User: The target is the putative glutamine amidotransferase MTH_191 from Methanothermobacter thermautotrophicus: CGIAGVVYKDGKLHSVGADMTRMLHALQHRGPDSAGFAIYGGLGLEENDYLLNIEVKDKPGLLDMVKETVELVSPIGSDEVIPSVENHIIYRCRITLESFSQLKPLIMDIDSIDDVIVLNGSHSFEMIKDVGSVLEIADRYDTWSKKGTHAIGHTRFSTESIVDRYHAHPFQSYIIPDITVVHNGQITNYWKIREPLERKGHIFETNNDTECIVHYVADKLASGYSLEEALEQSVKDMDGPFSYIVGTPQGVGIAKDQLGLRPGVMAENDEVFAVASEEVSLREVMDTSEVEQISPGEVRVYEI

The starting nanobody is: EVQLVESGGGLVQPGGSLRLSCAASGFTFSDYLMSWYRQAPGKGRELVAGISTGGNTNYADSVKGRFTISRDNAKNTLYLQMNSLRPEDTAVYYCVARIWSQRGTSQYWGQGTLVTVSS

Co-folded model of the target and the binder:
Amino acid sequence: CGIAGVVYKDGKLHSVGADMTRMLHALQHRGPDSAGFAIYGGLGLEENDYLLNIEVKDKPGLLDMVKETVELVSPIGSDEVIPSVENHIIYRCRITLESFSQLKPLIMDIDSIDDVIVLNGSHSFEMIKDVGSVLEIADRYDTWSKKGTHAIGHTRFSTESIVDRYHAHPFQSYIIPDITVVHNGQITNYWKIREPLERKGHIFETNNDTECIVHYVADKLASGYSLEEALEQSVKDMDGPFSYIVGTPQGVGIAKDQLGLRPGVMAENDEVFAVASEEVSLREVMDTSEVEQISPGEVRVYEI
Amino acid sequence: EVQLVESGGGLVQPGGSLRLSCAASGFTFSDYLMSWYRQAPGKGRELVAGISTGGNTNYADSVKGRFTISRDNAKNTLYLQMNSLRPEDTAVYYCVARIWSQRGTSQYWGQGTLVTVSS
Repeated sequence: CGIAGVVYKDGKLHSVGADMTRMLHALQHRGPDSAGFAIYGGLGLEENDYLLNIEVKDKPGLLDMVKETVELVSPIGSDEVIPSVENHIIYRCRITLESFSQLKPLIMDIDSIDDVIVLNGSHSFEMIKDVGSVLEIADRYDTWSKKGTHAIGHTRFSTESIVDRYHAHPFQSYIIPDITVVHNGQITNYWKIREPLERKGHIFETNNDTECIVHYVADKLASGYSLEEALEQSVKDMDGPFSYIVGTPQGVGIAKDQLGLRPGVMAENDEVFAVASEEVSLREVMDTSEVEQISPGEVRVYEI
Repeated sequence: EVQLVESGGGLVQPGGSLRLSCAASGFTFSDYLMSWYRQAPGKGRELVAGISTGGNTNYADSVKGRFTISRDNAKNTLYLQMNSLRPEDTAVYYCVARIWSQRGTSQYWGQGTLVTVSS
């Protein structure tokens, strides 16, 4: 697996979709079978609006059922249908909720419809994840044109099914708004971390260890930790070789396990901070004359 | 205007107890994540304890079992009960309010209250 992140320091809109596409394409040998993006800062939604991102099997009447379910809670604003592979479409729609707390219950209601899977709901970022090469996905969703302030991304090697589209990175938690994680490695004490989180009400949709990371970070944030403190604590509590990038509405965070066995590099100039599994990826977004290795146990937070 | 005012600090013998309070105003207290930080002389600020809007708590390893964070939303007040105090607990203690939103985080810090644990 390959991971990448990019942050523009001035907080203005830049071509981060194009940047992340090039960065992930440079990592494609690490994961040619699927790609995922979280692109922050460019959606421009009104205060109580959200973007739902829904995988729907392409069969008569099913999309109408999805729309009816959404409309019990919110009128549908702008929407679109994106054809995808394996006889599915991706349905995206803007909705308005009274508060963030209504989002997860709505997602669960939509998920209860057979052959329908909500990929995510969000306010400040756009999630794109699908099976296929980075360039195929970029063309399908037009990632080249997407603007934002920062982005994170992931590539994975696997033989994918429809279910694997949902289980691809990034992963998201709904306890704290718009927190995402991409990860390379393995959390070897996964079940020890998961059980306390489930007792606190975190709902796990998969047995993937990356989902555990996003719920852990969200739990610490919900308990009053800063992002840096949450990441520092994760390095102490989690076992195994891992590197992960967390996306938030204000920036990114990076954490690497105490042993430091997974590759990871970062670089920074006056305009941009970037992180990636390999240096070739960093070169897509900046001059790499000064590249740092991510140190064992290192945590780094970049907020705009 | 947001205000966080800490009180209850002072000089105490090792093994003693203190209760810190933080009176909050200028915002909807029940919507905020609340925490205590401390800063010992010559050191950086460190998290001591946090409490969520729903009352779930977390503690630094150095204080688990000795300190208890709590909140009273009706009185807009955050508390820290500190028992079995040690010289290493000597620091200025700060009340911090945080809210995570779709735009990111906002936070406010109090002025601090000095706790000295000394014979």

Where do they meet?

Expert: All structures and binding outcomes here are computed, with nothing measured. Numbering is sequential along each chain, not by an antibody scheme.

The binder's Leu33, Tyr37, Leu47, Asn58 and Arg98 meet the target's helix and loop segment from Ala222 to Glu229. In CDR3, Trp100 rests against target Ile176 and Leu221. Binder Gln102 and Arg103 reach a patch around target Glu47, Tyr50 and His123, and the backbone of binder Thr105 hydrogen-bonds to target Gln250.

User: Take the best design so far as the parent each time. Which way does binding move with the binder swap I51S?

Expert: Neither way: predicted binding is about the same, and the parent stays. Ile51 in CDR2 only grazes target Ser223, and serine makes no lasting contact, so there seems little to lose.

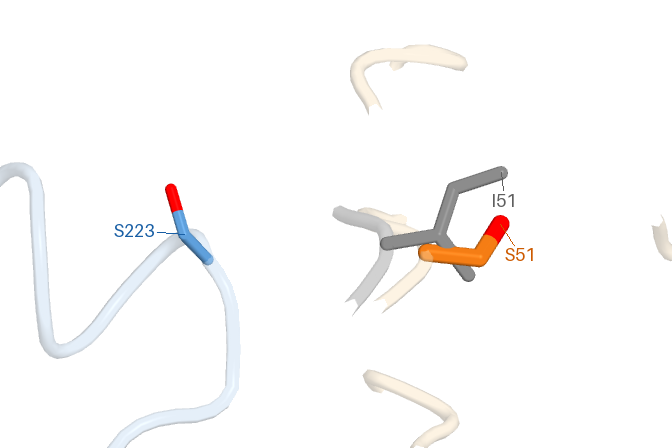
I51S beside target Ser223, with the old side chain gray, the new one orange and target residues blue. Here and below, any dashes link polar atoms that lie close in one sampled model; the text goes by what most predictions agree on, which may be fewer bonds.

User: True or false: the R98I variant and the parent bind about equally.

Expert: False; it is predicted to bind far worse and is dropped. Arg98 in CDR3 hydrogen-bonds to the backbone of target Gly224 and lies against Ser226. Isoleucine is shorter and cannot donate that bond, a plausible cause, though the variant's placement is too uncertain to read new contacts.

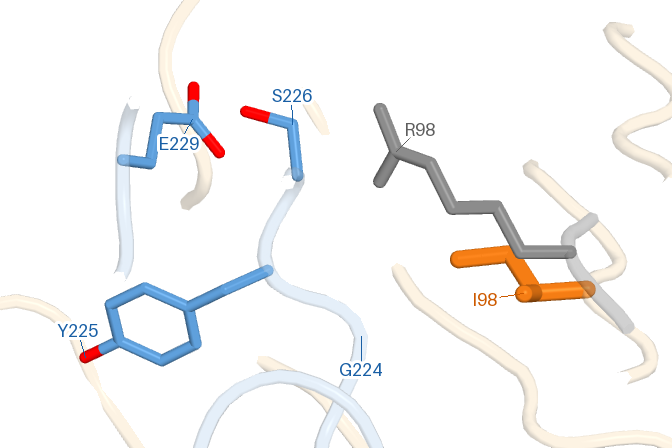
R98I with target Gly224, Tyr225, Ser226 and Glu229.

User: What is the expected outcome of L33V?

Expert: Binding is predicted to improve greatly, and this variant becomes the parent. Leu33 in CDR1 sits against target Ala222 and Gly224; valine keeps both and adds Ser223. The shorter side chain may fit this turn more closely, although the contact change is small for so large a gain.

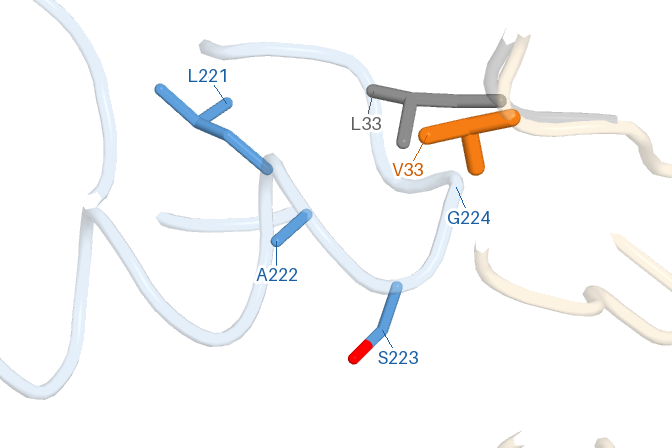
L33V with target Leu221, Ala222, Ser223 and Gly224.

User: Do W100V and Q102R together make the association less stable?

Expert: Yes, far less stable in the prediction, so neither is kept. In the parent's CDR3, Trp100 covers target Ile176 and Leu221, while Gln102 hydrogen-bonds to target Tyr50, His123 and the Glu47 backbone. The variant has no reliably placed complex. Valine may cover too little, or arginine may suit the polar patch poorly, but the effects cannot be separated.

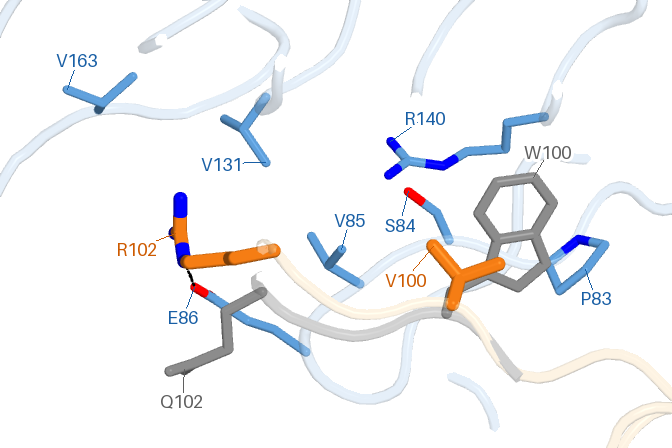
W100V and Q102R, with the old binder laid onto the new pose, near target Pro83 to Glu86, Val131, Arg140 and Val163.

User: In which direction does R103H with G104I shift binding?

Expert: Downward: predicted binding deteriorates, and the parent stays. In this parent, CDR3's Arg103 and Gly104 only brush target Pro249 and Gln250, with Arg103 also skimming Glu47. His103 contacts target Glu47 and His123 and bonds to the Glu47 backbone, while Ile104 hardly reaches Gln250. Binder Gln102 loses its bond to target His123, and binder Thr105 changes how it holds Gln250. Disturbing those neighbours may outweigh the gains, but neither swap can be blamed alone.

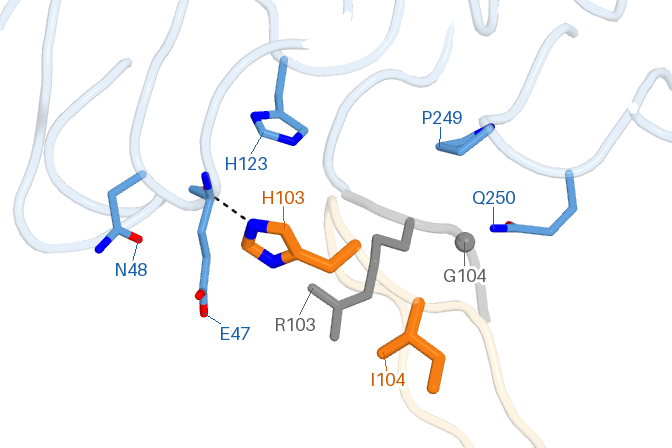
R103H and G104I with target Glu47, Asn48, His123, Pro249 and Gln250.

User: The variant with R98Q and R103F binds about as well as the parent. True or false?

Expert: False; computed binding is far worse, and both swaps are dropped. Gln98 bonds to the backbone of target Leu221 in place of arginine's contacts with Gly224 and Ser226. Phe103 leans on target Glu47, which arginine only skims. Despite some new contacts elsewhere, binder Asn58 loses its bond to target Ser223, and binder Gln102 lets go of target Tyr50. Given R98I, losing Arg98 is the likelier cause, though this pair does not isolate it.

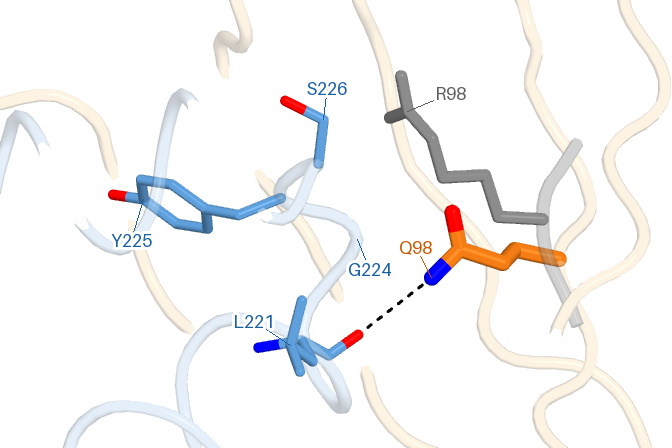
R98Q with target Leu221, Gly224, Tyr225 and Ser226.

User: What should I expect from R103Y with T105Y?

Expert: Probably improved binding, by the prediction, and both CDR3 swaps enter the parent. Tyr103 replaces arginine's glancing contacts by resting on target His123 and bonding to the Asn48 backbone. Tyr105 keeps threonine's backbone bond to target Gln250, lies against Gln250 and Glu303, and hydrogen-bonds to Glu303. Binder Gln102 gives up its bonds to target Glu47 and His123. A broad ring with a hydroxyl plausibly suits these partly polar surfaces, but the credit belongs to the pair.

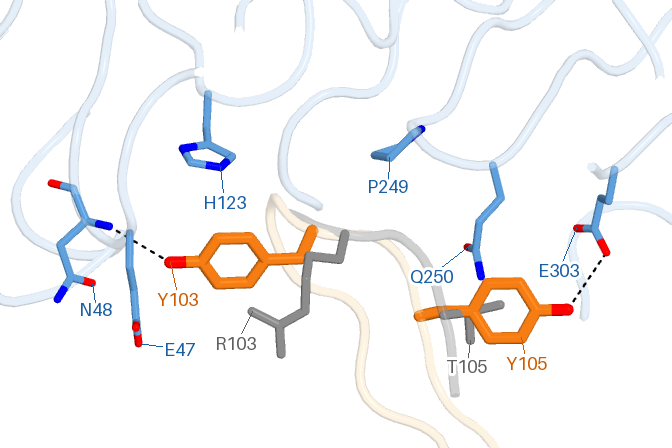
R103Y and T105Y with target Glu47, Asn48, His123, Pro249, Gln250 and Glu303.

User: Does R98H with Y103R destabilize the association?

Expert: Yes, the modelled association is far less stable, so the parent stays. The swaps remove the arginine that holds target Gly224 and Ser226 and the tyrosine that meets target Asn48 and His123. No trustworthy arrangement emerges to show new contacts. Histidine may lack arginine's reach, but either loss could contribute.

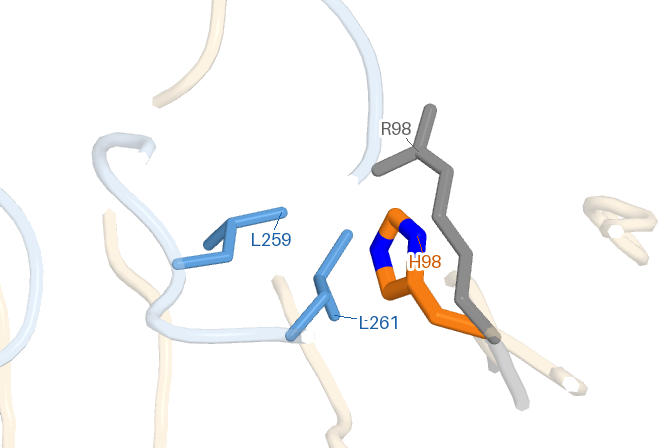
R98H, with the old binder laid onto the new pose, near target Leu259 and Leu261.

User: Which way, if any, does S101F move binding?

Expert: No shift is predicted, and Ser101 stays. This CDR3 serine lightly touches target Pro177 and Pro249, and phenylalanine merely grazes Pro177. Other contacts reshuffle: binder Gln102, for example, trades its bond to target Tyr50 for one to the Glu47 backbone. The added ring apparently finds little to cover.

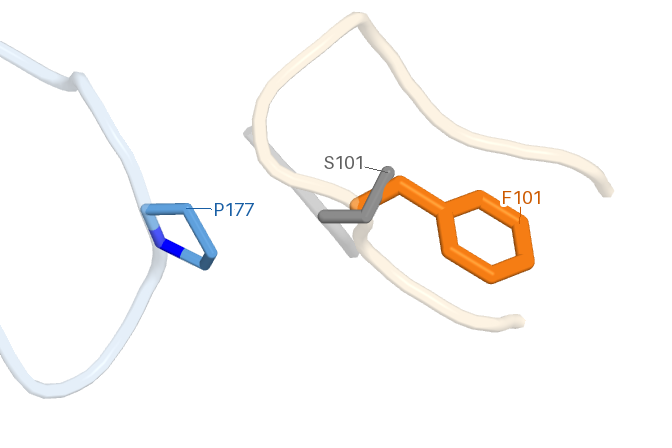
S101F beside target Pro177.

User: True or false: the G50Q variant and the parent bind about equally.

Expert: False; it is expected to bind far worse, so Gly50 stays. This CDR2 glycine scarcely meets target Ser223, whereas glutamine bonds to that residue's backbone and presses on Gly224. Although other contacts also form, binder Val33, Tyr37 and Leu47 lose their packing against target Ala222, Glu229 and Tyr225, respectively. The added bulk probably pushes the surrounding surfaces out of register.

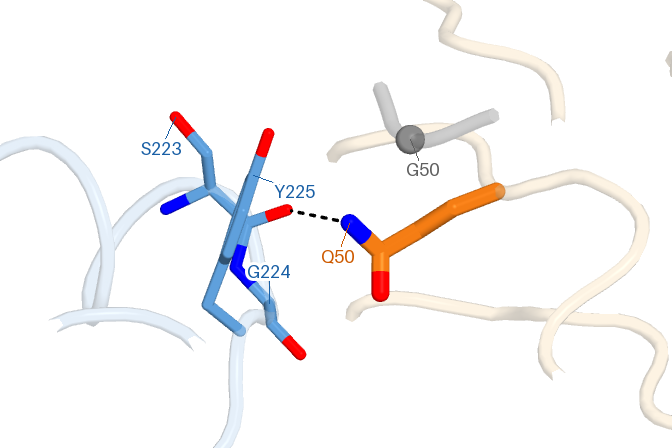
G50Q with target Ser223, Gly224 and Tyr225.

User: What is the likely outcome of W100F?

Expert: Improved binding is predicted, and this variant becomes the parent. Binder Phe100 covers target Ile176 and Leu221, as tryptophan does. Nearby, binder Tyr103 adds contacts with target Glu47 and Asn48, and binder Tyr105 reaches target Ile176 while losing its bond to Glu303. The smaller ring may serve the same hydrophobic patch while letting CDR3 settle closer.

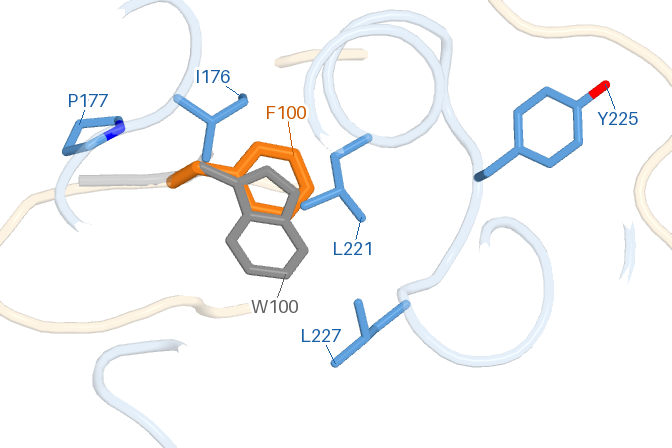
W100F with target Ile176, Pro177, Leu221, Tyr225 and Leu227.

User: Does G104Q make the association less stable?

Expert: No, computed stability is about the same, and the parent keeps Gly104. Glycine only skims target Pro249 and Gln250. Glutamine lies against Gln250, and binder Gln102 gains a backbone bond to target Ser124. The contacts do not explain why these additions bring no benefit.

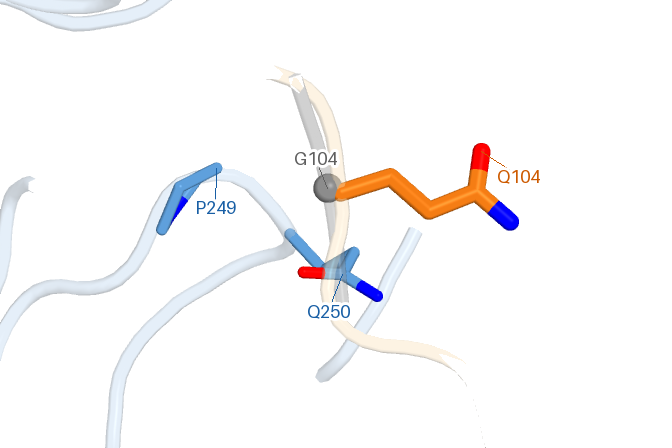
G104Q with target Pro249 and Gln250.

User: What is the direction of any change with Q102I?

Expert: Downward: modelled binding deteriorates, so Gln102 stays. Glutamine hydrogen-bonds to target Tyr50 and rests against Tyr50 and His123. Isoleucine touches both, plus Pro177 and the target's own Phe100, but its side chain cannot hydrogen-bond. The binder's Phe100 also shifts from target Leu221 toward Pro177, Ile179 and Thr248. Since S101F exchanges the Tyr50 bond for another without penalty, the cost may come from having no polar group here, or from the shifted loop.

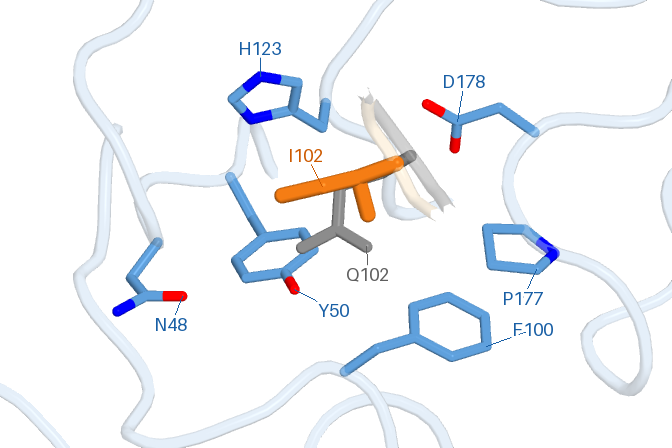
Q102I with target Asn48, Tyr50, Phe100, His123, Pro177 and Asp178.

User: The Y103N variant binds about as well as the parent. True or false?

Expert: False; predicted binding is worse, and Tyr103 stays. Tyrosine lies against target Glu47 and His123 and bonds to both the backbone and side chain of Asn48. Asparagine instead hydrogen-bonds to Glu47 and His123, and binder Gln102 regains bonds to both, while binder Tyr105 loses its bond to the backbone of target Pro177. The new bonds apparently cannot replace the ring's surface and reach.

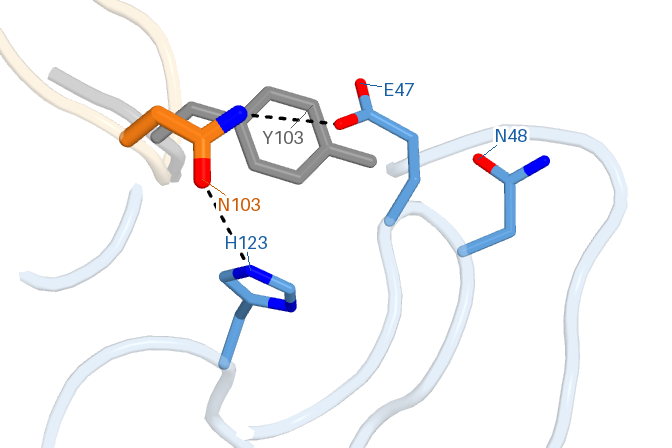
Y103N with target Glu47, Asn48 and His123.

User: Which design is best overall?

Expert: The one carrying L33V, W100F, R103Y and T105Y. It is predicted to bind far better than the start, with a confidently modelled interface.

Its sequence is: EVQLVESGGGLVQPGGSLRLSCAASGFTFSDYVMSWYRQAPGKGRELVAGISTGGNTNYADSVKGRFTISRDNAKNTLYLQMNSLRPEDTAVYYCVARIFSQYGYSQYWGQGTLVTVSS

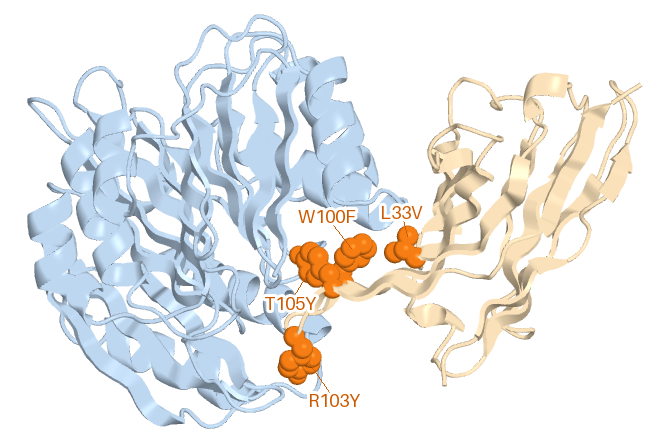
The whole final complex, with the target pale blue, the binder pale orange and side chains that differ from the start as orange spheres.

User: What does this target want from a binder?

Expert: Around target Ala222 to Ser226, the predictions favor a compact valine at binder position 33, glycine at 50 and a long hydrogen-bond donor, arginine, at 98. Binder Tyr37, Leu47 and Asn58 also contact this side, though no swap tests them.

Further along CDR3, they favor phenylalanine at 100 over target Ile176 and Leu221, and polar glutamine at 102 beside target Tyr50 and His123. They also favor tyrosine at 103 against target Glu47, Asn48 and His123, and at 105 near target Gln250, although T105Y is only assessed in a pair.

The swaps tried alone at binder positions 51, 101 and 104 make little difference. The predictions argue against replacing Arg98, crowding position 50 with glutamine, putting isoleucine at 102 or shrinking Tyr103 to asparagine, even where the swap creates new contacts.